# Reading the interface of a minibinder against glutamyl-tRNA amidotransferase

The target is a bacterial glutamyl-tRNA amidotransferase, or possibly one domain of it. Its binding site is mostly helical, with methionines and glycines set among lysines and arginines.

Target sequence: MSLKDRLNEDMKSAMRQASADPEQKLVLSTIRLLMSELKNAEIVKKESLVDDEVIEVVQRQIKRRNEAVEQFRKGNREELAVKEEKEAAVLAGYLPEQLSDEELTRLIKEAIEATGATAPKDMGRVMGKLMPQVKGKADGKRVNQLTLELMRQ

The binder is a helical miniprotein of 90 residues, which at the outset cannot be placed on the target with any confidence.

Starting sequence: SLAGAGFNQEEAEEILAELYDKVERRKIDDAAFFPMAAVLMEHEVNVAGMTEEQFDELADIMRDMGVSEKAIDQLNEALREVLRERRARQ

The predicted pose of the binder on its target:
């Protein structure tokens, strides 16, 4: 079952519950907005999105909501910030299971060992081994920080 | 999209190693090199054949990751030089 199929089924489930459950109303509106963004991306691509491309859109939508949270809190609009956080949490449920820092550290150490990397110049080799294992499962900034730290040891 | 036909992982790795030699010599912030390497490998960019559009897109992504404009400019200039040198060797 594709990620788009799962989104469509979850949207139908939320529709059945939204009139009686305010949290399901938020789930429904969040999924509808995401589906609209997926449609726009498909128009630009002129083809259906595959799961990896859907994940990229989901990650972008989460980022936008996290930016909105920051802006709403600067403006003392806590209730709007909380709404954006709840929407981001709904979207996060469509990402692959995220790696813990412990799991990510293990994978990075394995990639460093497997490639024989000893210095920052070897970063391309480390990333070439590592990326297939962590793509979509970890924050890229966090991966970079940990890899740099582990390579400097 | 940064992805392009003709991604060659070994070639990209060689280019990135050559780039880092320039990063080190020019004292470019090597904390900025790691984001560039990660983006190029994650998106399977055909680094040897990067277009101007791909350089612009790379810069946008690095900016979004918090890399300074100075570091982006220095890294992209160094990368272009590496590519130029590699073409001269062919």
């Amino acid at each position: 079952m594709s990620l788009k199929d799962r989104l469509n089924e979850d949207m139908k489930s939320a529709m059945r519950q939204a009139s009686a459950d305010p949290e399901q109303k938020l789930v429904l509106s969040t999924i509808r907005l995401l589906m609209s963004e997926l449609k726009n991306a498909e128009i630009v691509k002129k083809e259906s999105l595959v799961d990896d491309e859907v994940i990229e859109v989901v990650q972008r939508q989460i980022k936008r909501r996290n930016e909105a949270v920051e802006q709403f809190r600067k403006g003392n609009r806590e209730e709007l910030a909380v709404k954006e956080e709840k929407e981001a949490a709904v979207l996060a449920g469509y990402l692959p299971e995220q790696l813990s820092d412990e799991e990510l550290t293990r994978l990075i150490k394995e990639a460093i060992e497997a490639t024989g990397a000893t210095a920052p110049k070897d970063m391309g080799r480390v990333m070439g081994k590592l990326m297939p294992q962590v793509k979509g499962k970890a924050d890229g900034k966090r991966v970079n920080q940990l890899t740099l730290e582990l390579m400097r040891q | 999209s940064l992805a392009g036909a003709g991604f060659n992982q070994e070639e990209a790795e060689e280019i990135l190693a050559e780039l880092y030699d320039k990063v080190e010599r020019r004292k470019i912030d090597d904390a900025a090199f790691f984001p560039m390497a990660a983006v190029l490998m994650e998106h399977e960019v055909n680094v040897a054949g990067m277009t101007e559009e791909q350089f612009d897109e790379l810069a946008d992504i690095m900016r979004d990751m918090g890399v300074s404009e100075k570091a982006i400019d220095q890294l992209n200039e160094a990368l272009r030089e590496v590519l130029r040198e590699r073409r001269a060797r062919q």

Nothing here is measured in the lab: the structures are computed, and each outcome is a prediction from the modelled interface. Every mutation is made in the binder, and each variant is built on and compared with the best design so far, which we call the template.

## Variant 1: Ala38Phe

With Ala38Phe in place, the target is predicted to be engaged far better than by the starting design. The binder now takes up a defined position, with the new ring on helix 2 lying against target Met127, Met131, Gly140, Val143 and Asn144.

Flexible methionine side chains mould well around an aromatic ring, and a glycine leaves room for close approach. The phenylalanine probably anchors the helix by covering a largely nonpolar patch that an alanine methyl cannot span. This variant becomes the template.

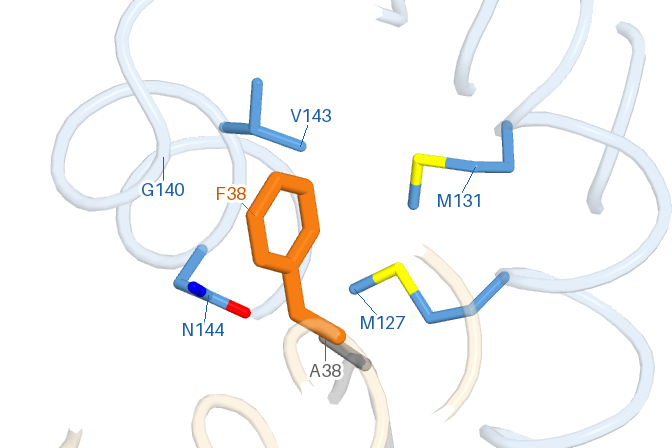
Ala38Phe beside target Met127, Met131, Gly140, Val143 and Asn144, with the old side chain in gray, the new one in orange and target residues in blue. These views use one predicted model apiece and draw its polar contacts as dashes; the description keeps to bonds found in a majority of the models.

## Variant 2: Glu13His

Here we examine Glu13His, which diminishes predicted binding. In the template, Glu13 on helix 1 rests against target Arg125. Histidine keeps that contact and adds a hydrogen bond, but gives up a negative charge that likely suits the arginine.

Elsewhere, binder Asp30 gains a salt bridge to target Arg152, while binder Asp21 loses its bridge to target Lys121. Binder Leu16 and Met41 also come away from target Gly124 and Gly128, respectively. The new bonds apparently do not repay these losses, and Glu13 stays.

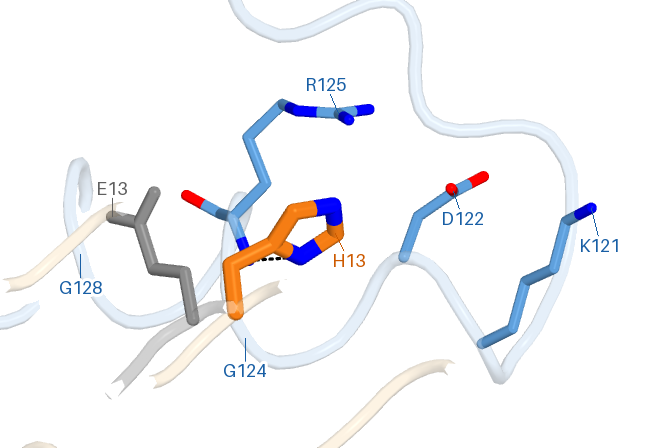
Glu13His with target Arg125 and nearby Lys121, Gly124 and Gly128.

## Variant 3: Phe38Ser

For Phe38Ser, computed affinity is much worse. Serine still touches target Met127 and forms a hydrogen bond to Asn144, but lacks the ring's reach to Met131, Gly140 and Val143. Binder Met41 also loses target Gly124 and Gly128, and the salt bridge from binder Asp21 to target Lys121 disappears.

In this template, the ring seems to hold the neighbouring contacts in place as well as making its own. Phe38 is retained.

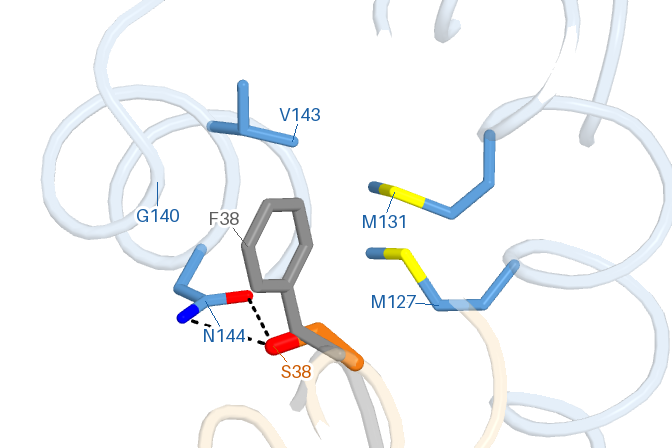
Phe38Ser facing target Met127, Met131, Gly140, Val143 and Asn144.

## Variant 4: Phe34Val

With Phe34Val applied, binding is expected to be enhanced. Position 34 lies one turn of helix 2 before Phe38. Its phenylalanine spreads over target Pro120, Met123, Thr147, Leu148 and Met151, whereas valine keeps Met123 and Leu148 and picks up Asn144.

A wider footprint need not mean a better fit. The compact valine may let the helix settle more comfortably while still presenting a nonpolar surface. Val34 joins Phe38 in the template.

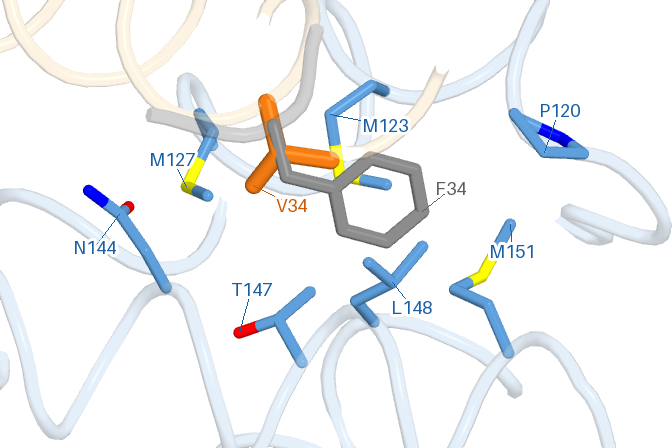
Phe34Val among target Pro120, Met123, Asn144, Thr147, Leu148 and Met151.

## Variant 5: Pro35Thr

With Pro35Thr in place, the target is engaged about as well as by the template, according to the prediction. Proline on helix 2 only grazes target Asn144, while threonine sits against it and makes a hydrogen bond.

Binder Glu13, Asp30 and Val34 gain contacts with target Gly124, Pro120 and Met151, respectively. However, binder Phe33 and Ala37 leave target Met123, and Val34 leaves target Asn144. The gains and losses plausibly cancel, and the template is unchanged.

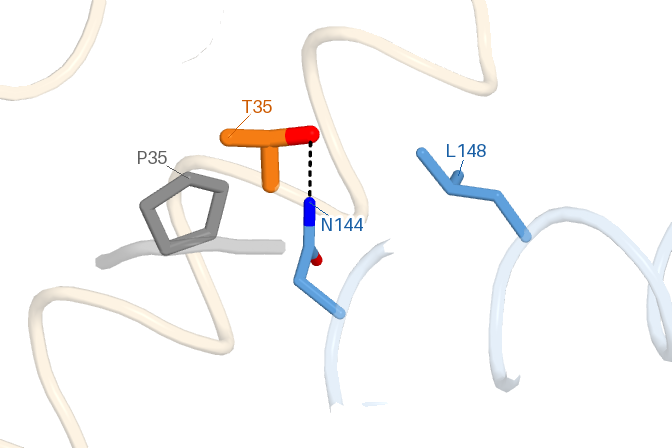
Pro35Thr next to target Asn144 and Leu148.

## Variant 6: Ala37Arg

The mutation here is Ala37Arg, and it sharply diminishes predicted binding. Ala37 on helix 2 tucks its methyl against target Met123. With arginine there, the binder no longer has a reliable placement, so there are no new contacts to interpret.

A long, charged side chain is probably hard to accommodate at such a close nonpolar contact, particularly on a surface already rich in positive charge. The template keeps Ala37.

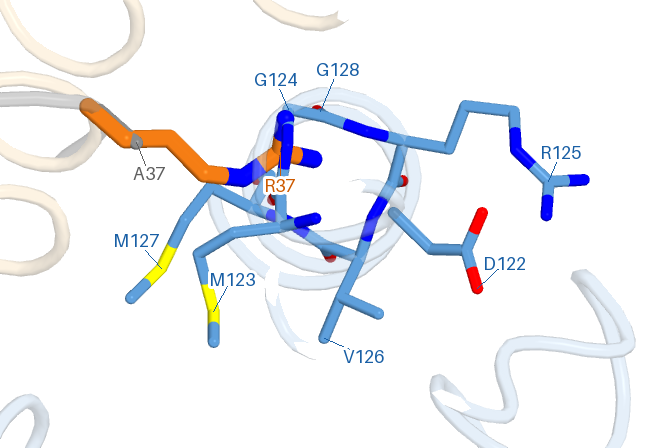
Ala37Arg, with the variant laid onto the template's pose, beside target residues Asp122 through Gly128.

## Variant 7: Ala31Leu, Glu42Gln and Met65Ser

For Ala31Leu, Glu42Gln and Met65Ser together, modelled affinity falls steeply. On helix 2, Leu31 makes fuller contact with target Leu148 than alanine does. Gln42 stays against target Met131, but the backbone hydrogen bond to target Lys135 is gone. On helix 3, Ser65 gives up the methionine's contact with target Lys141 and finds no steady partner. Binder Leu16 also loses target Gly124.

Any of these losses could matter, as could removing an acid near a lysine, but the mutations cannot be judged separately. None is carried forward.

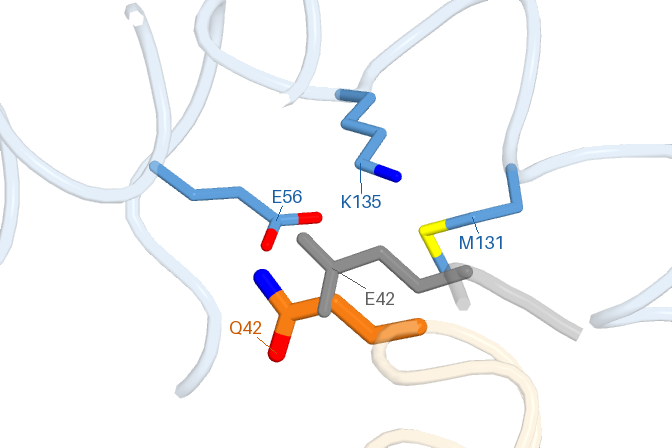
Glu42Gln with target Glu56, Met131 and Lys135.

## Variant 8: Ala17Leu

With Ala17Leu applied, binding is expected to stay about the same. Alanine on helix 1 scarcely reaches target Lys121, and leucine lies against it, a reasonable pairing given lysine's long aliphatic stem.

Binder Asp64 gains a salt bridge to target Lys63, while binder Leu16 loses target Gly124. The extra bulk seems to exchange one contact for another, so Ala17 remains.

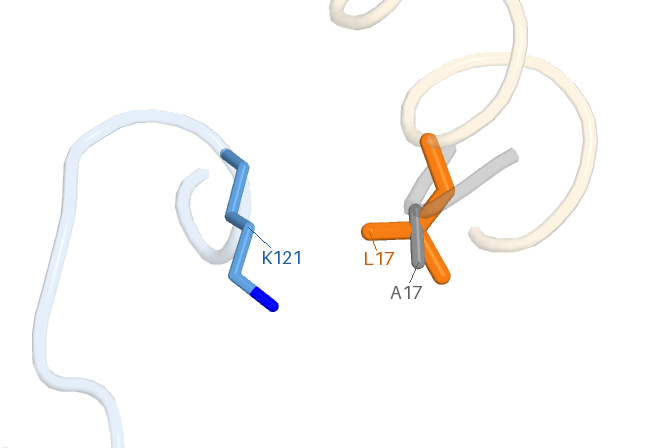
Ala17Leu alongside target Lys121.

## Variant 9: Gln9Glu

With Gln9Glu in place, the binder is predicted to engage the target about as well as the template does. Gln9 on helix 1 rests on target Gly128, whereas glutamate only brushes Gly128 and Lys129. Binder Glu13 meanwhile gains target Gly124.

An acid near a lysine might look attractive, but no salt bridge appears, and this position probably contributes little with either residue. The template keeps Gln9.

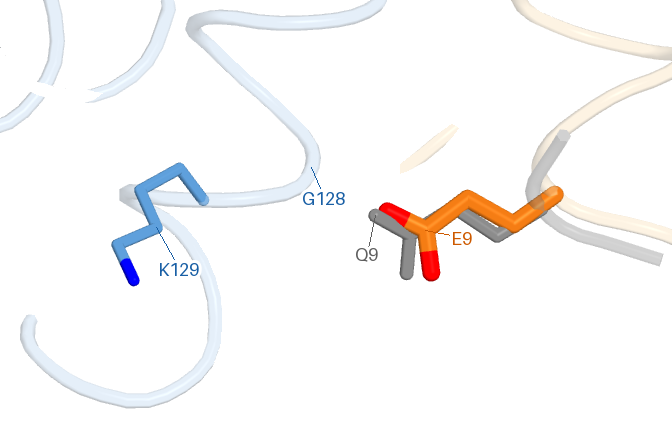
Gln9Glu near target Gly128 and Lys129.

## Variant 10: Ala37Ile, Phe38Gln and Met65Glu

Here we examine Ala37Ile, Phe38Gln and Met65Glu, which together greatly diminish predicted binding. In the template, Ala37 meets target Met123, Phe38 covers the patch around target Met127 and Met131, and Met65 touches target Lys141. The variant's position on the target is too uncertain to assign contacts.

Crowding at position 37 and loss of the ring at 38 would echo variants 6 and 3, though no single cause is isolated. The template stands.

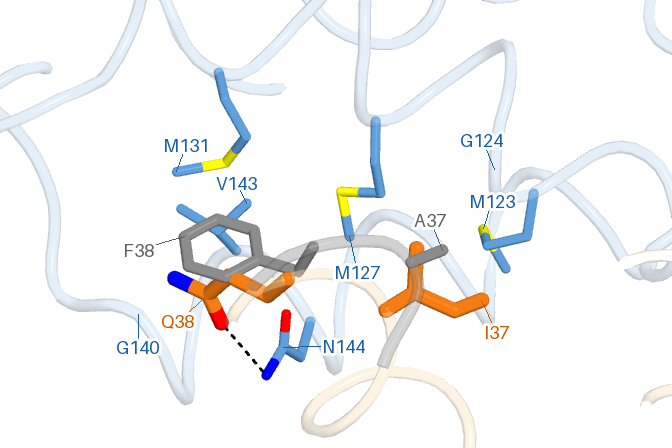
Phe38Gln and Ala37Ile with target Met123, Met127, Met131 and Asn144.

## Variant 11: Asp30Trp

For Asp30Trp, computed affinity is essentially maintained. Aspartate on helix 2 makes only glancing contact with target Pro120 and Arg152, while tryptophan covers both, along with Leu148 and Met151. Binder Ala31 and Val34 gain target Leu148 and Thr147, respectively, and binder Asp64 forms a salt bridge to target Lys63.

The contacts do not explain why all this brings no clear benefit. The tryptophan is not kept.

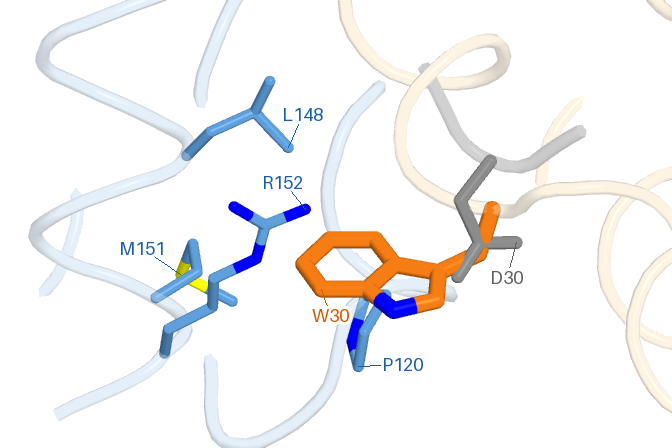
Asp30Trp beside target Pro120, Leu148, Met151 and Arg152.

## Variant 12: Met41Leu

With Met41Leu applied, binding is expected to be greatly reduced. Met41 on helix 2 lies across target Gly124, Met127 and Gly128, where the glycines leave a flat stretch of helix exposed. Leucine keeps Gly124 and Met127 but misses Gly128, and binder Ala37 loses target Met123.

Binder Gln9, Glu13 and Asp64 gain interactions with the target's Gly128 backbone, Gly124 and Lys63, respectively, without making up the difference. Leucine is shorter and branched, so shape and reach probably matter more here than hydrophobicity alone. Met41 stays.

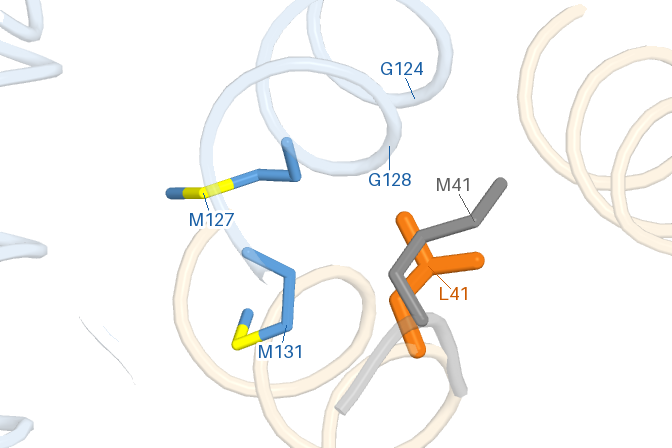
Met41Leu opposite target Gly124, Met127, Gly128 and Met131.

## Variant 13: Asp30Leu, Pro35Thr and Glu42Gly

With Asp30Leu, Pro35Thr and Glu42Gly in place, all on helix 2, the target is predicted to be engaged better than by the template. Leu30 settles against target Pro120 and Leu148, a good nonpolar match, and Thr35 hydrogen-bonds to target Asn144. Gly42 gives up target Met131 but preserves the backbone hydrogen bond to Lys135, which needs no binder side chain. Binder Gln9 loses target Gly128.

Pro35Thr alone makes little difference, so the gain presumably involves the other mutations or the combination. All three enter the template.

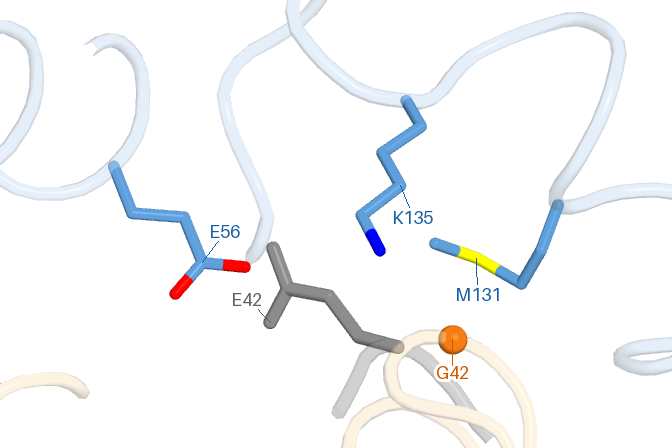
Glu42Gly with target Glu56, Met131 and Lys135.

## Variant 14: Phe38Ser, Met41Phe and Asp64Glu

Here Phe38Ser, Met41Phe and Asp64Glu are combined, and predicted binding is about unchanged. Ser38 again trades the ring's broad coverage for contact with target Met127 and a hydrogen bond to Asn144. Phe41 spans target Gly124, Met127 and Gly128, as methionine does. On helix 3, Glu64 replaces a faint contact with target Arg60 by a backbone hydrogen bond to Lys63.

Binder Gln9 and Met65 gain target Gly128 and Lys141, respectively, while binder Thr35 loses its hydrogen bond and Ala37 leaves target Met123. The steep loss of variant 3 does not recur, perhaps because the accompanying mutations or the newer template compensate. This variant is not adopted.

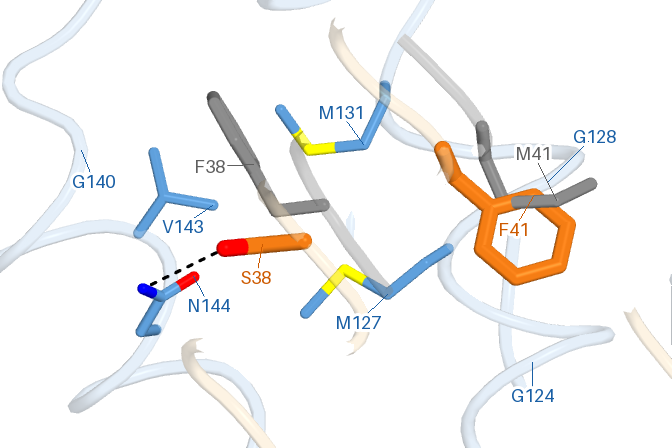
Phe38Ser and Met41Phe with target Gly124, Met127, Gly128, Met131 and Asn144.

## Variant 15: Ala31Gln, Phe38Ser and Ile61Lys

For Ala31Gln, Phe38Ser and Ile61Lys together, modelled affinity improves. Where alanine just brushes target Leu148, Gln31 lies along Gln145 and Leu148 and hydrogen-bonds to the Asn144 backbone. Ser38 gives up most of the ring's patch, keeps target Met127 and also bonds to Asn144, while binder Thr35 loses its bond to that residue. On helix 3, Ile61 has no steady partner, and Lys61 only just reaches target Glu56.

Hydrogen bonds from positions 31 and 38 may secure helix 2 without the aromatic anchor, although no mutation can be credited alone. All three are kept.

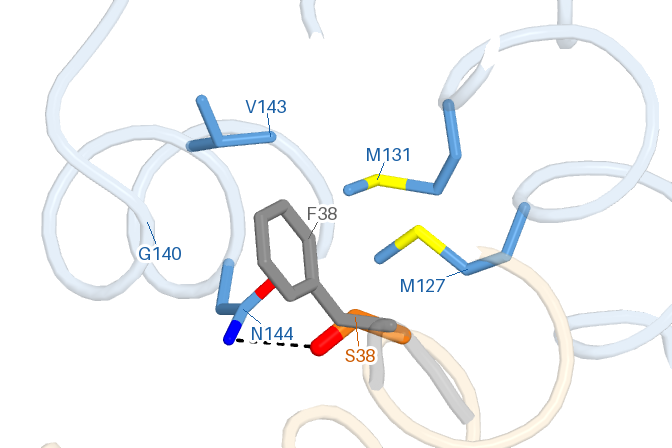
Phe38Ser beside target Met127, Met131, Gly140, Val143 and Asn144.

## The best design and what the target wants

Variant 15 is the best overall, with a confidently modelled interface and far better predicted binding than the start. Relative to the starting sequence, it carries Asp30Leu, Ala31Gln, Phe34Val, Pro35Thr, Ala38Ser, Glu42Gly and Ile61Lys.

Final sequence: SLAGAGFNQEEAEEILAELYDKVERRKIDLQAFVTMASVLMGHEVNVAGMTEEQFDELADKMRDMGVSEKAIDQLNEALREVLRERRARQ

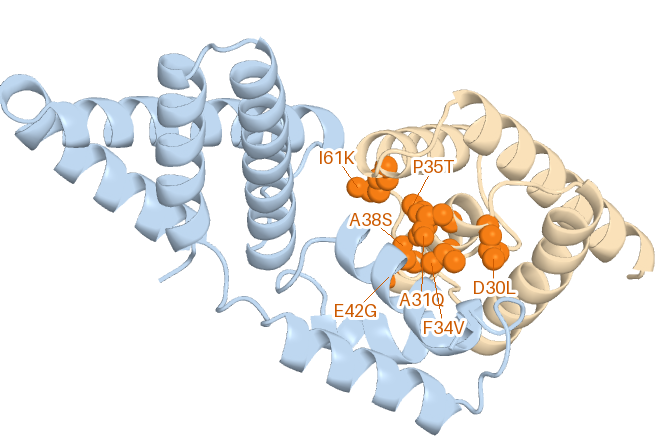
The final complex, with the target in pale blue, the binder in pale orange and side chains that differ from the start as orange spheres.

The predictions favor an interface carried by binder helix 2, with nonpolar side chains of well-matched size. These are Leu30 against target Pro120 and Leu148, a compact Val34 and a small Ala37 against target Met123, and Met41 reaching from target Gly124 to Gly128. Position 38 depends on context: phenylalanine is strongly favored in the early template, while serine serves in the later one alongside Gln31, both bonding to target Asn144.

Around this core, the favored design keeps the helix 1 acids Glu13 and Asp21 beside target Arg125 and Lys121, with binder Leu16, Ala17 and Tyr20 adding close contacts. Binder His43 and Asp64 supply hydrogen bonds to target Glu56 and Lys63, respectively.

The predictions argue against arginine at binder position 37, leucine at 41, histidine at 13, and removing the ring at 38 without support elsewhere. Extra bulk alone at 17 or 30 adds contacts but no clear gain in predicted binding.